Nanobody design against a bacterial BrnT family toxin

Target, a BrnT family toxin: MEFEWDKKKAKINEKKHRVSFHEAGTVFGDPLALTFNDPDNSINEFRLITFGLSRLGKKLIVSHTMRGEKTRIISARLMTKYEVKIYEEN

Starting nanobody, numbered sequentially along the chain: QVQLQESGGGLVQAGGSLRLTCALSERTRGSIWLGWFRQPPGKEREFVASLNLISGSTHYTDSVKGRFTISRDNAENTLYLQMNSLKTEDTAVYYCAAEKPRRAGSGGPEYYWGQGTQVTVSS

Here is the predicted structure of the unmutated complex.
């Protein structure tokens, strides 16, 4: 799986959430990862939300979309308590 | 299996109100999206309203904005649709739905559906 992202957004995300997009990409190696449509998608956007464990063992929610065969990472953060329950109970 | 059960439909005069209820099963706890759809006579099922369970934000189709309100009671595990200022064009079978999560790379979205409840608005 190949990844891409906006470098400025990645820096802002890392400063705000303490999660690099490099680490966020490792979530897609979690065999228990869960993917939903982003419930707030705009008419011209097909954003997805993936819940999973990073390689560092962090429980992350990653916003992403498909760009050809690449996965474009949009944002990443730690799961809330509610989101952890979604991940662990599915 | 997940079971969704709508109730609260019926016959009402134009300008009136109804409140639809959707009983959710315990398995809907894994959903991040809940919604209402409707199927008018002779037409395809269409989106009405949705609730983002993570953010709490709502979305409505244009024809119902300002008249319908989607909400959830977590304690009762129940989804509601409050329908005010009803019009004859709101006549339809109303369905509740919950998004089913998918493992990475699965096809398009899957939904759990209820059986539907009839709403008839007379002039």
């Amino acid at each position: 799986m190949e990844f891409e992202w906006d470098k400025k957004k990645a820096k802002i995300n890392e400063k705000k959430h303490r999660v690099s997009f490099h680490e966020a990409g490792t979530v897609f190696g979690d065999p228990l990862a869960l993917t939903f449509n982003d419930p707030d998608n705009s008419i011209n956007e097909f954003r997805l939300i993936t819940f999973g464990l990073s390689r560092l063992g962090k429980k992350l929610i990653v916003s992403h979309t498909m760009r050809g065969e690449k996965t474009r990472i949009i944002s990443a953060r730690l799961m809330t308590k509610y989101e952890v329950k979604i991940y662990e109970e599915n | 299996q997940v079971q969704l059960q709508e109730s609260g439909g019926g016959l009402v005069q134009a300008g009136g109100s109804l409140r639809l209820t959707c009983a959710l099963s315990e398995r809907t706890r894994g959903s991040i999206w809940l919604g209402w759809f409707r199927q008018p006579p002779g037409k395809e099922r269409e989106f009405v309203a949705s609730l983002n369970l993570i953010s709490g934000s709502t979305h409505y189709t244009d024809s119902v904005k300002g008249r319908f309100t989607i909400s959830r009671d977590n304690a009762e595990n129940t989804l509601y649709l409050q329908m005010n200022s009803l019009k004859t064009e709101d006549t339809a079978v109303y369905y509740c739905a919950a998004e089913k999560p998918r493992r990475a790379g699965s096809g398009g979205p899957e939904y759990y559906w209820g059986q539907g409840t009839q709403v008839t608005v007379s002039s």

All structures and binding outcomes here were computed, not measured.

1. The first variant put threonine in place of the binder's Ile54 (CDR2) and serine in place of Pro101 (CDR3), and computed binding went down. Ile54 had rested against the target's Glu83, and Pro101 against its Phe36. The variant could not be placed reliably on the target, so its contacts were unknown. Both edits swapped nonpolar side chains for small polar ones, but neither could be blamed alone.

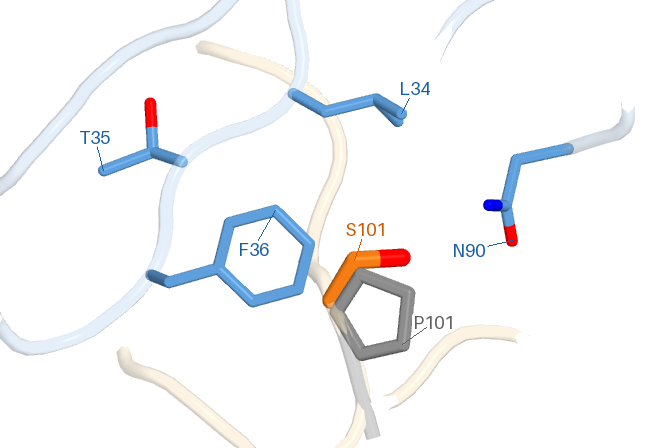
Serine in place of Pro101 near the target's Leu34, Thr35 and Phe36, with the old side chain gray, the new one orange and target residues blue. Only one of the repeated predictions is pictured each time, with dashes for its possible hydrogen bonds; the description keeps to bonds found in a majority of the models.

2. With arginine in place of Gly30 in CDR1, the modelled interface improved. Glycine had only grazed the target's Phe36, Ile86 and Asn90. Arginine lay against target residues Leu34 and Glu89 and hydrogen-bonded to the backbone of Ile86, Tyr87 and Glu89. A helix ends there, and its exposed carbonyls probably suited a long, positively charged hydrogen-bond donor. This became the running best.

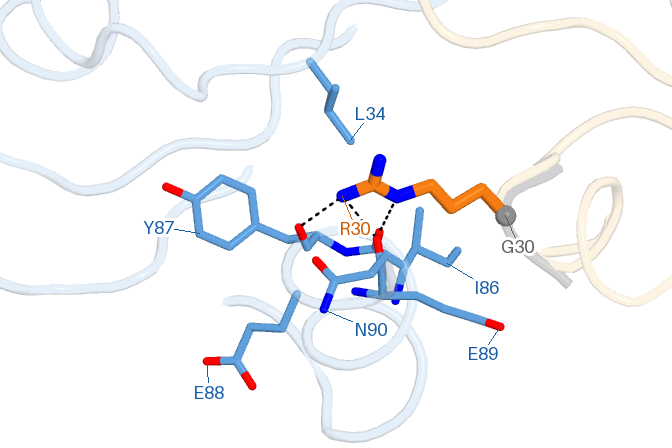
Arginine in place of Gly30, with the target's Leu34 and Ile86 through Asn90.

3. Phenylalanine in place of both Trp33 (CDR1) and Ala104 (CDR3) brought a large predicted gain. Phe33 kept tryptophan's contact with the target's Pro39. Ala104 had made no lasting contact, whereas Phe104 settled among the target's Met1, Phe28, Thr35, Leu48, His64 and Met66. The binder's Ile32 also reached target Ile49, and its His59 hydrogen-bonded to target Asp40. Covering a largely nonpolar patch with a ring was a plausible source of the gain, though the edits were not separated. Both were carried forward.

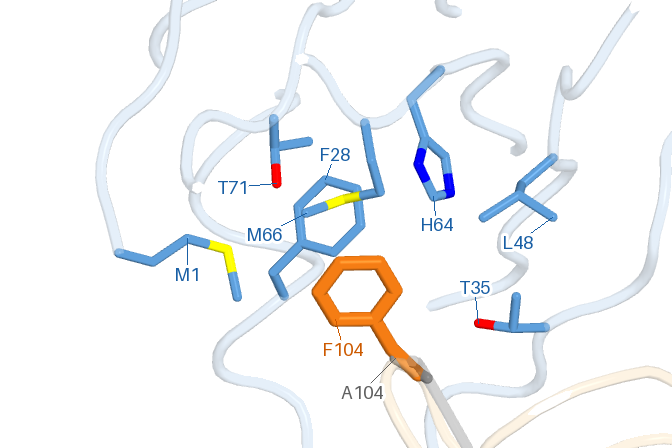
Phenylalanine in place of Ala104, with the target's Met1, Phe28, Thr35, Leu48, His64 and Met66.

4. Tyrosine in place of Leu53 in CDR2 was strongly disfavored by the calculation. Either side chain touched the target's Tyr82, but contacts shifted elsewhere. The binder's Arg30 traded its hydrogen bonds to the backbone of target Ile86 and Tyr87 for a salt bridge with Glu89, and binder Ile32 left target Ile49. The bulkier ring may have nudged the neighboring CDR1 out of position.

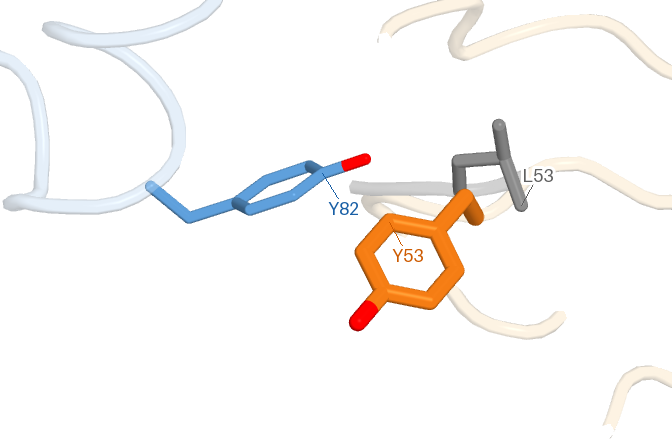
Tyrosine in place of Leu53, with the target's Tyr82.

5. Valine in place of Phe33 in CDR1 sent computed binding sharply down. Valine still touched the target's Pro39, but the binder's Ile32 moved from target Ile49 toward Ile86, and binder His59 lost its hydrogen bond to target Asp40. The ring probably helped support the surrounding binder residues in a way that a short, branched side chain could not.

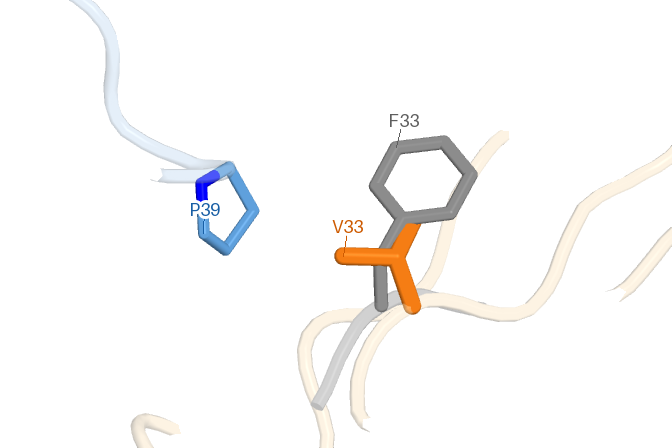
Valine in place of Phe33, with the target's Pro39.

6. Glycine in place of Arg30 (CDR1), together with serine in place of Pro109 (CDR3), produced a large predicted loss. Glycine gave up the packing on the target's Leu34 and the backbone hydrogen bonds to its Ile86 and Tyr87. Ser109 hydrogen-bonded to target Asn37, where proline had simply rested. The binder's Ile32, Pro101 and Phe104 also shed contacts. Losing arginine likely mattered, given variant 2, although serine may have contributed.

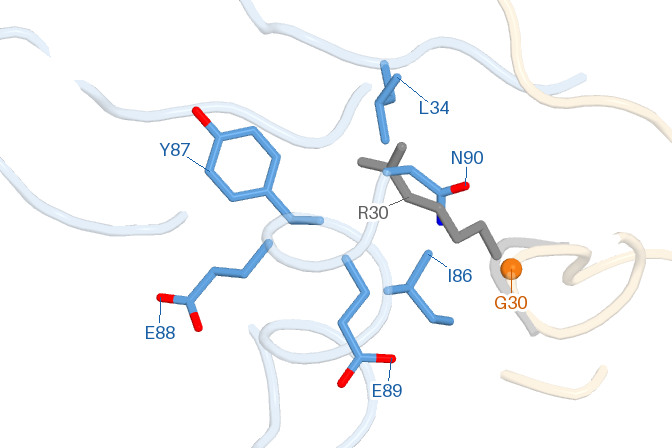
Glycine in place of Arg30, with the target's Leu34 and Ile86 through Asn90.

7. With arginine in place of Phe104 in CDR3, the modelled interface deteriorated severely. The ring's packing across the target's Met1, Phe28, Thr35, Leu48, His64 and Met66 vanished, and arginine found no stable partner. The binder's Ile32 and Arg102 lost packing too. This single edit showed that position 104 mattered, presumably because the patch rewarded nonpolar cover and offered little to a charge.

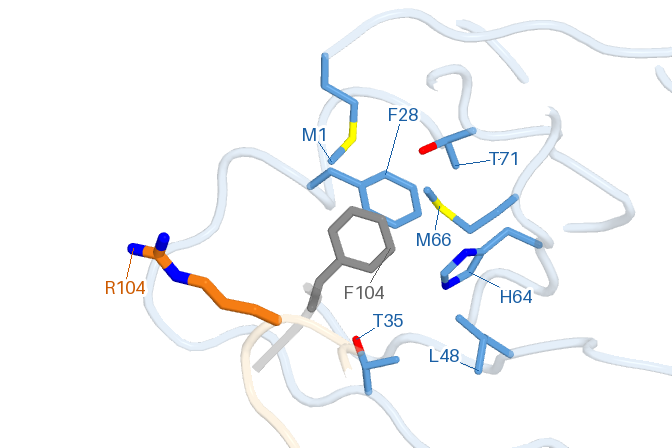
Arginine in place of Phe104, with the target's Met1, Phe28, Thr35, Leu48, His64 and Met66.

8. A CDR3 variant with serine in place of Pro101 and arginine in place of Pro109 underperformed in silico. Ser101 stayed against the target's Leu34 and Phe36 and added a hydrogen bond to its Asn90, while Arg109 remained on target Asn37. However, the binder's Arg30 lost its bonds to the backbone of target Ile86 and Tyr87, and binder Ile54 left target Tyr82. Removing both prolines may have loosened the loop and altered how the binder sat.

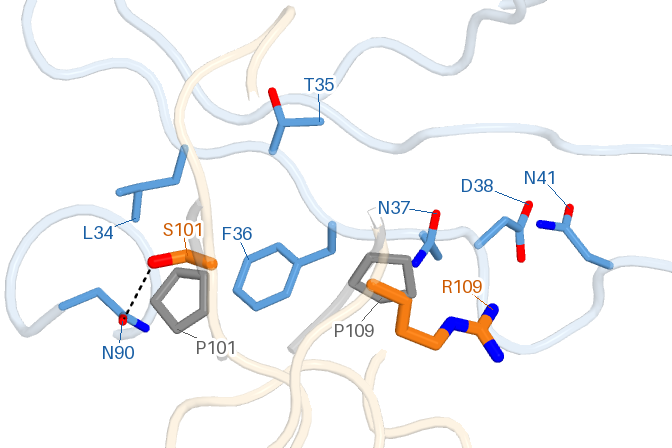
Serine in place of Pro101 and arginine in place of Pro109, with the target's Leu34 through Asp38 and Asn90.

9. Valine in place of Ser55 in CDR2 caused a steep drop in computed binding. Both residues only brushed the target's Asp40, and the binder's Ser57 gained a hydrogen bond to it. The contacts did not explain the loss. One possibility was that the loop's shape suited serine better than a branched side chain.

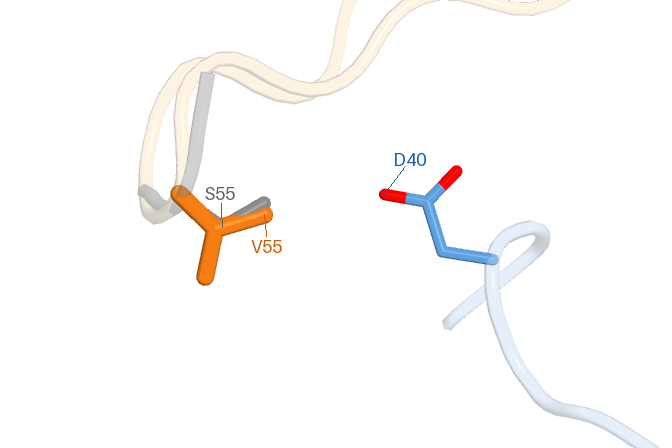
Valine in place of Ser55, with the target's Asp40.

10. Methionine in place of Ile32 and valine in place of Phe33, both in CDR1, were heavily disfavored by the calculation. Met32 kept the target's Phe36, Ile49 and Phe51 but lost Pro39, which Val33 still touched. The binder's Asn52 also left target Pro39, and its Glu99 stopped packing on target Asn37. Since Val33 alone had already caused a large predicted loss, methionine's own effect remained unclear.

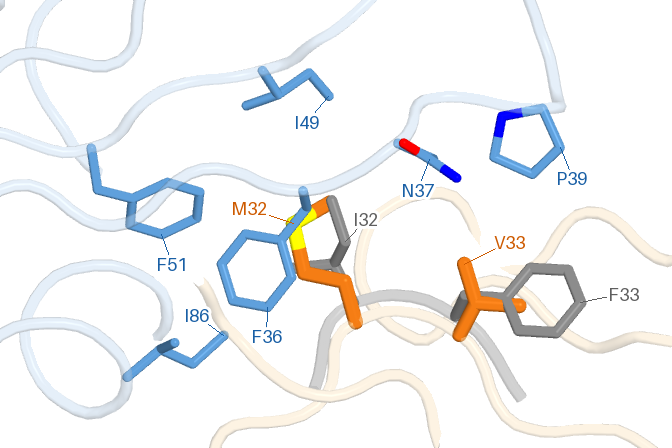
Methionine in place of Ile32 and valine in place of Phe33, with the target's Phe36, Pro39, Ile49 and Phe51.

11. With arginine in place of Ser55 in CDR2, the design underperformed by a wide margin in silico. Where serine had scarcely met the target's Asp40, arginine formed salt bridges with its Asp38 and Asp40, and the binder's Ser57 again bonded to Asp40. These contacts did not account for the result. Exposed salt bridges often yield little, and the failure of valine as well suggested that this position tolerated larger side chains poorly.

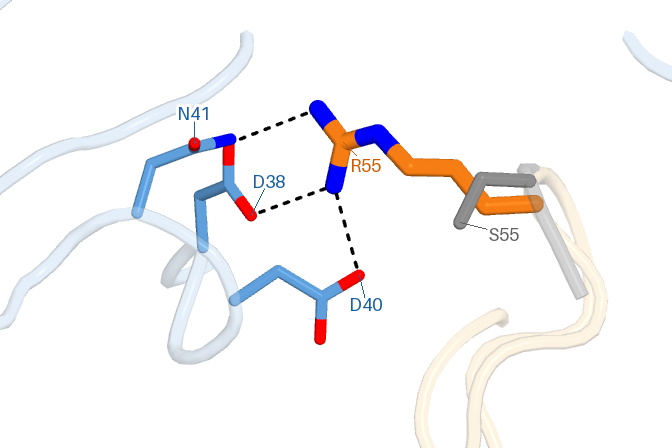
Arginine in place of Ser55, with the target's Asp38, Asp40 and Asn41.

12. Lysine in place of Arg29 (CDR1), methionine in place of Asn52 and phenylalanine in place of Leu53 (both CDR2) gave a large predicted loss. Arg29 had touched the target's Asn90 and Leu53 its Tyr82, while Asn52 had lain against target Pro39 and hydrogen-bonded to Asp40. No dependable binding arrangement emerged for the variant. Methionine could not have replaced that hydrogen bond, but any of the edits might have been responsible.

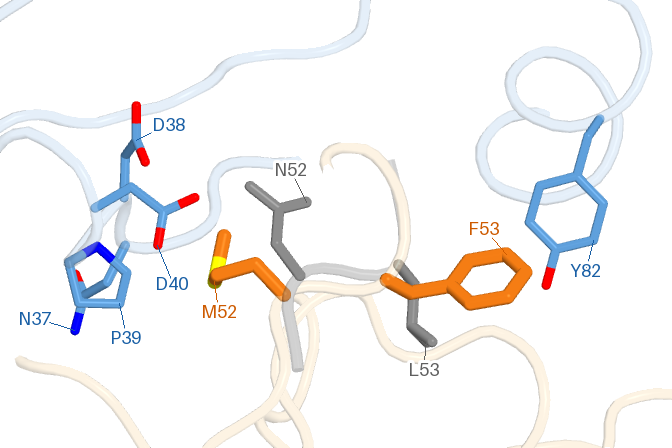
Methionine in place of Asn52 and phenylalanine in place of Leu53, with the target's Pro39, Asp40 and Tyr82.

13. Computed binding went down with asparagine in place of Phe33 (CDR1), tyrosine in place of His59 (CDR2) and alanine in place of Pro101 (CDR3). Asn33 kept the target's Pro39 and bonded to the backbone of its Asn37. Tyr59 extended histidine's contact with target Asp40 to that residue's backbone and to Pro39, and Ala101 stayed on target Leu34 and Phe36. Yet the binder's Arg30 exchanged its backbone bonds to target Ile86 and Tyr87 for other nearby contacts, and binder Ile32 left Pro39. The added polar contacts apparently did not compensate.

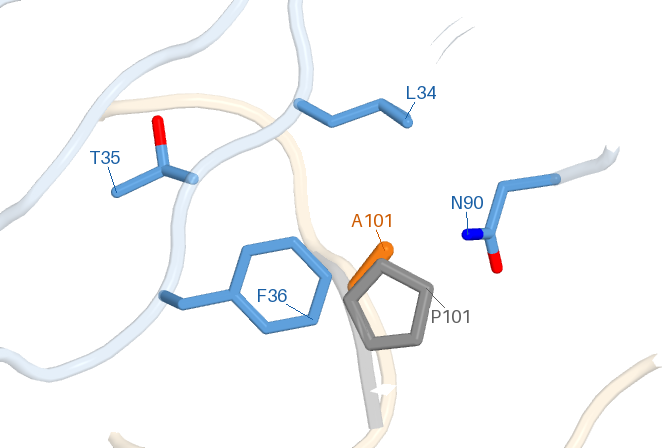
Alanine in place of Pro101, with the target's Leu34, Thr35, Phe36 and Asn90.

14. Leucine in place of both Arg29 and Ile32 (CDR1), with phenylalanine in place of Leu53 (CDR2), made the modelled interface deteriorate greatly. Leu29 lost the target's Asn90 and only skimmed its Tyr82. Leu32 kept target Phe36, Pro39 and Ile49 but missed Phe51, while Phe53 stayed on Tyr82. The binder's Arg30 again lost its bonds to target Ile86 and Tyr87. That echoed variant 4 and hinted that a ring at position 53 was disruptive, without isolating it here.

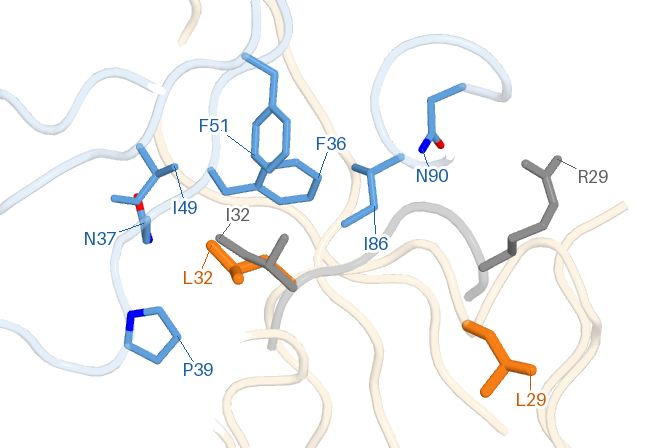
Leucine in place of Ile32 and Arg29, with the target's Phe36, Pro39, Ile49, Phe51 and Asn90.

15. Alanine in place of Ser55 (CDR2) and phenylalanine in place of Arg103 (CDR3) were disfavored by the calculation. Like serine, alanine hardly reached the target's Asp40. Phe103 leaned on target Leu32, whereas arginine had only glanced off Thr35. Its binder neighbors lost packing, Arg102 on target Thr35 and Phe104 on target Met66. The new ring may have disturbed them, though losing the serine could also have been costly.

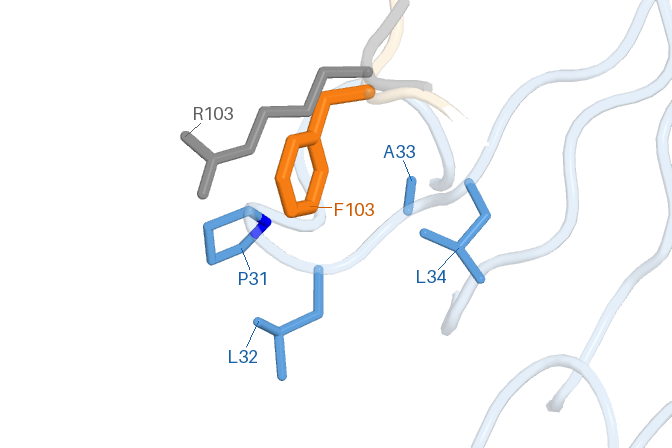
Phenylalanine in place of Arg103, with the target's Pro31, Leu32, Ala33 and Leu34.

16. A CDR3 variant with aspartate in place of Glu99, glutamate in place of Gly108 and glutamine in place of Pro109 outperformed the running best in silico. The shorter Asp99 kept the target's Phe36 but gave up Asn37, including a hydrogen bond to its backbone. Gln109 took over that bond while preserving proline's packing on Asn37. Glu108, like glycine, had no persistent target contact. Glutamine's amide may have suited the exposed strand backbone, but no edit could be credited alone. All three were carried forward.

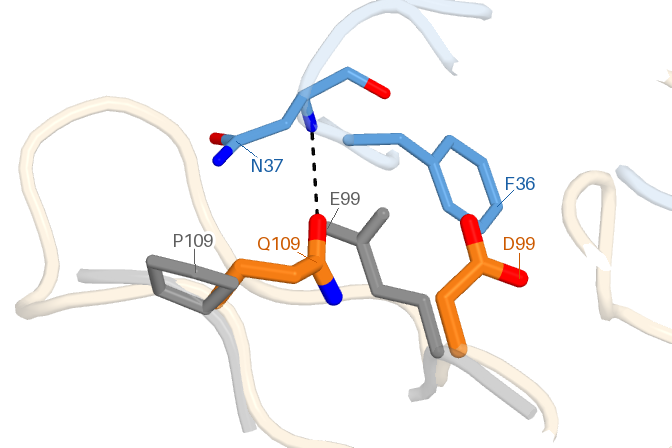
Aspartate in place of Glu99 and glutamine in place of Pro109, with the target's Phe36 and Asn37.

17. Tryptophan in place of Pro101 and methionine in place of Phe104, both in CDR3, left computed binding essentially unchanged. Trp101 covered the target's Leu34 and Phe36, as proline had. Of the patch beneath Phe104, Met104 retained only target Phe28. A nonpolar side chain may have been enough there, or the larger tryptophan may have offset a loss. Neither edit was kept.

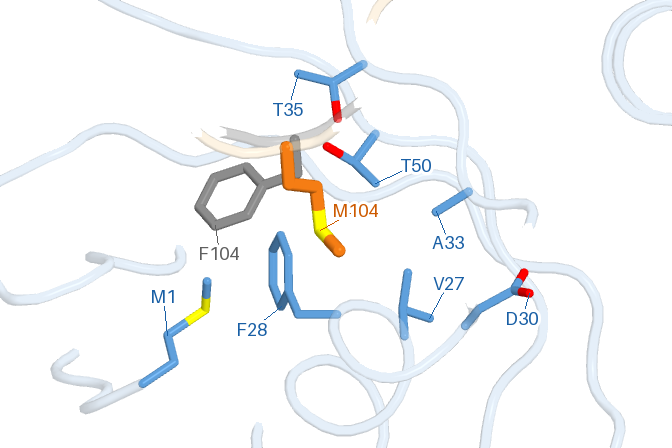
Methionine in place of Phe104, with the target's Met1, Phe28 and Thr35.

The best design overall was variant 16, carrying Arg30, Phe33, Asp99, Phe104, Glu108 and Gln109. It showed a large predicted gain over the start, and its interface was modelled with confidence.

Final sequence: QVQLQESGGGLVQAGGSLRLTCALSERTRRSIFLGWFRQPPGKEREFVASLNLISGSTHYTDSVKGRFTISRDNAENTLYLQMNSLKTEDTAVYYCAADKPRRFGSGEQEYYWGQGTQVTVSS

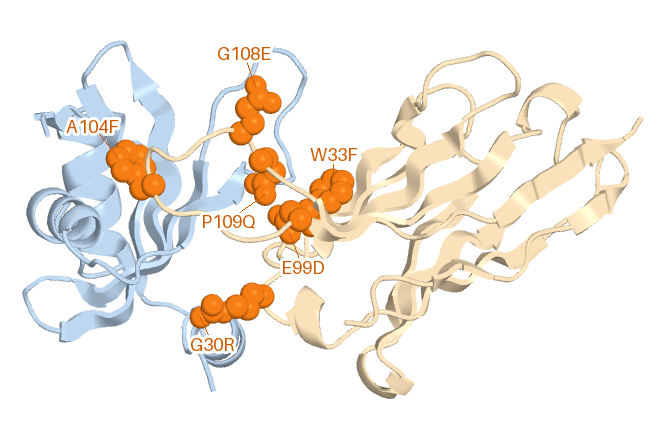
The final complex, with the target pale blue, the binder pale orange and side chains that differ from the start as orange spheres.

The predictions favored a binder that followed the target's strand from Leu34 to Asn37 and held on at both sides. On one side, they favored a nonpolar residue at binder position 104, with phenylalanine best supported, over the patch around target Phe28, His64 and Met66. On the other, they favored arginine at binder position 30, hydrogen-bonding to the backbone of target Ile86 and Tyr87. Every variant seen to lose those bonds had lower computed binding.

In between, the favored design set binder Ile32 against target Phe36, Pro39, Ile49 and Phe51, an aromatic residue at binder position 33 on Pro39, and the binder's polar Asn52 on target Asp40. Along the strand, binder Pro101 covered Leu34 and Phe36, Arg102 paired backbone to backbone with Thr35, and Gln109, introduced alongside Asp99 and Glu108, bonded to the backbone of Asn37.

The calculations argued against arginine at binder position 104, valine at 33, tyrosine and possibly any ring at 53, and larger replacements for Ser55. Extra salt bridges to the target's Asp38, Asp40 or Glu89 never came with a predicted gain, so the predictions favored preserving nonpolar packing and backbone hydrogen bonds over adding surface charge pairs.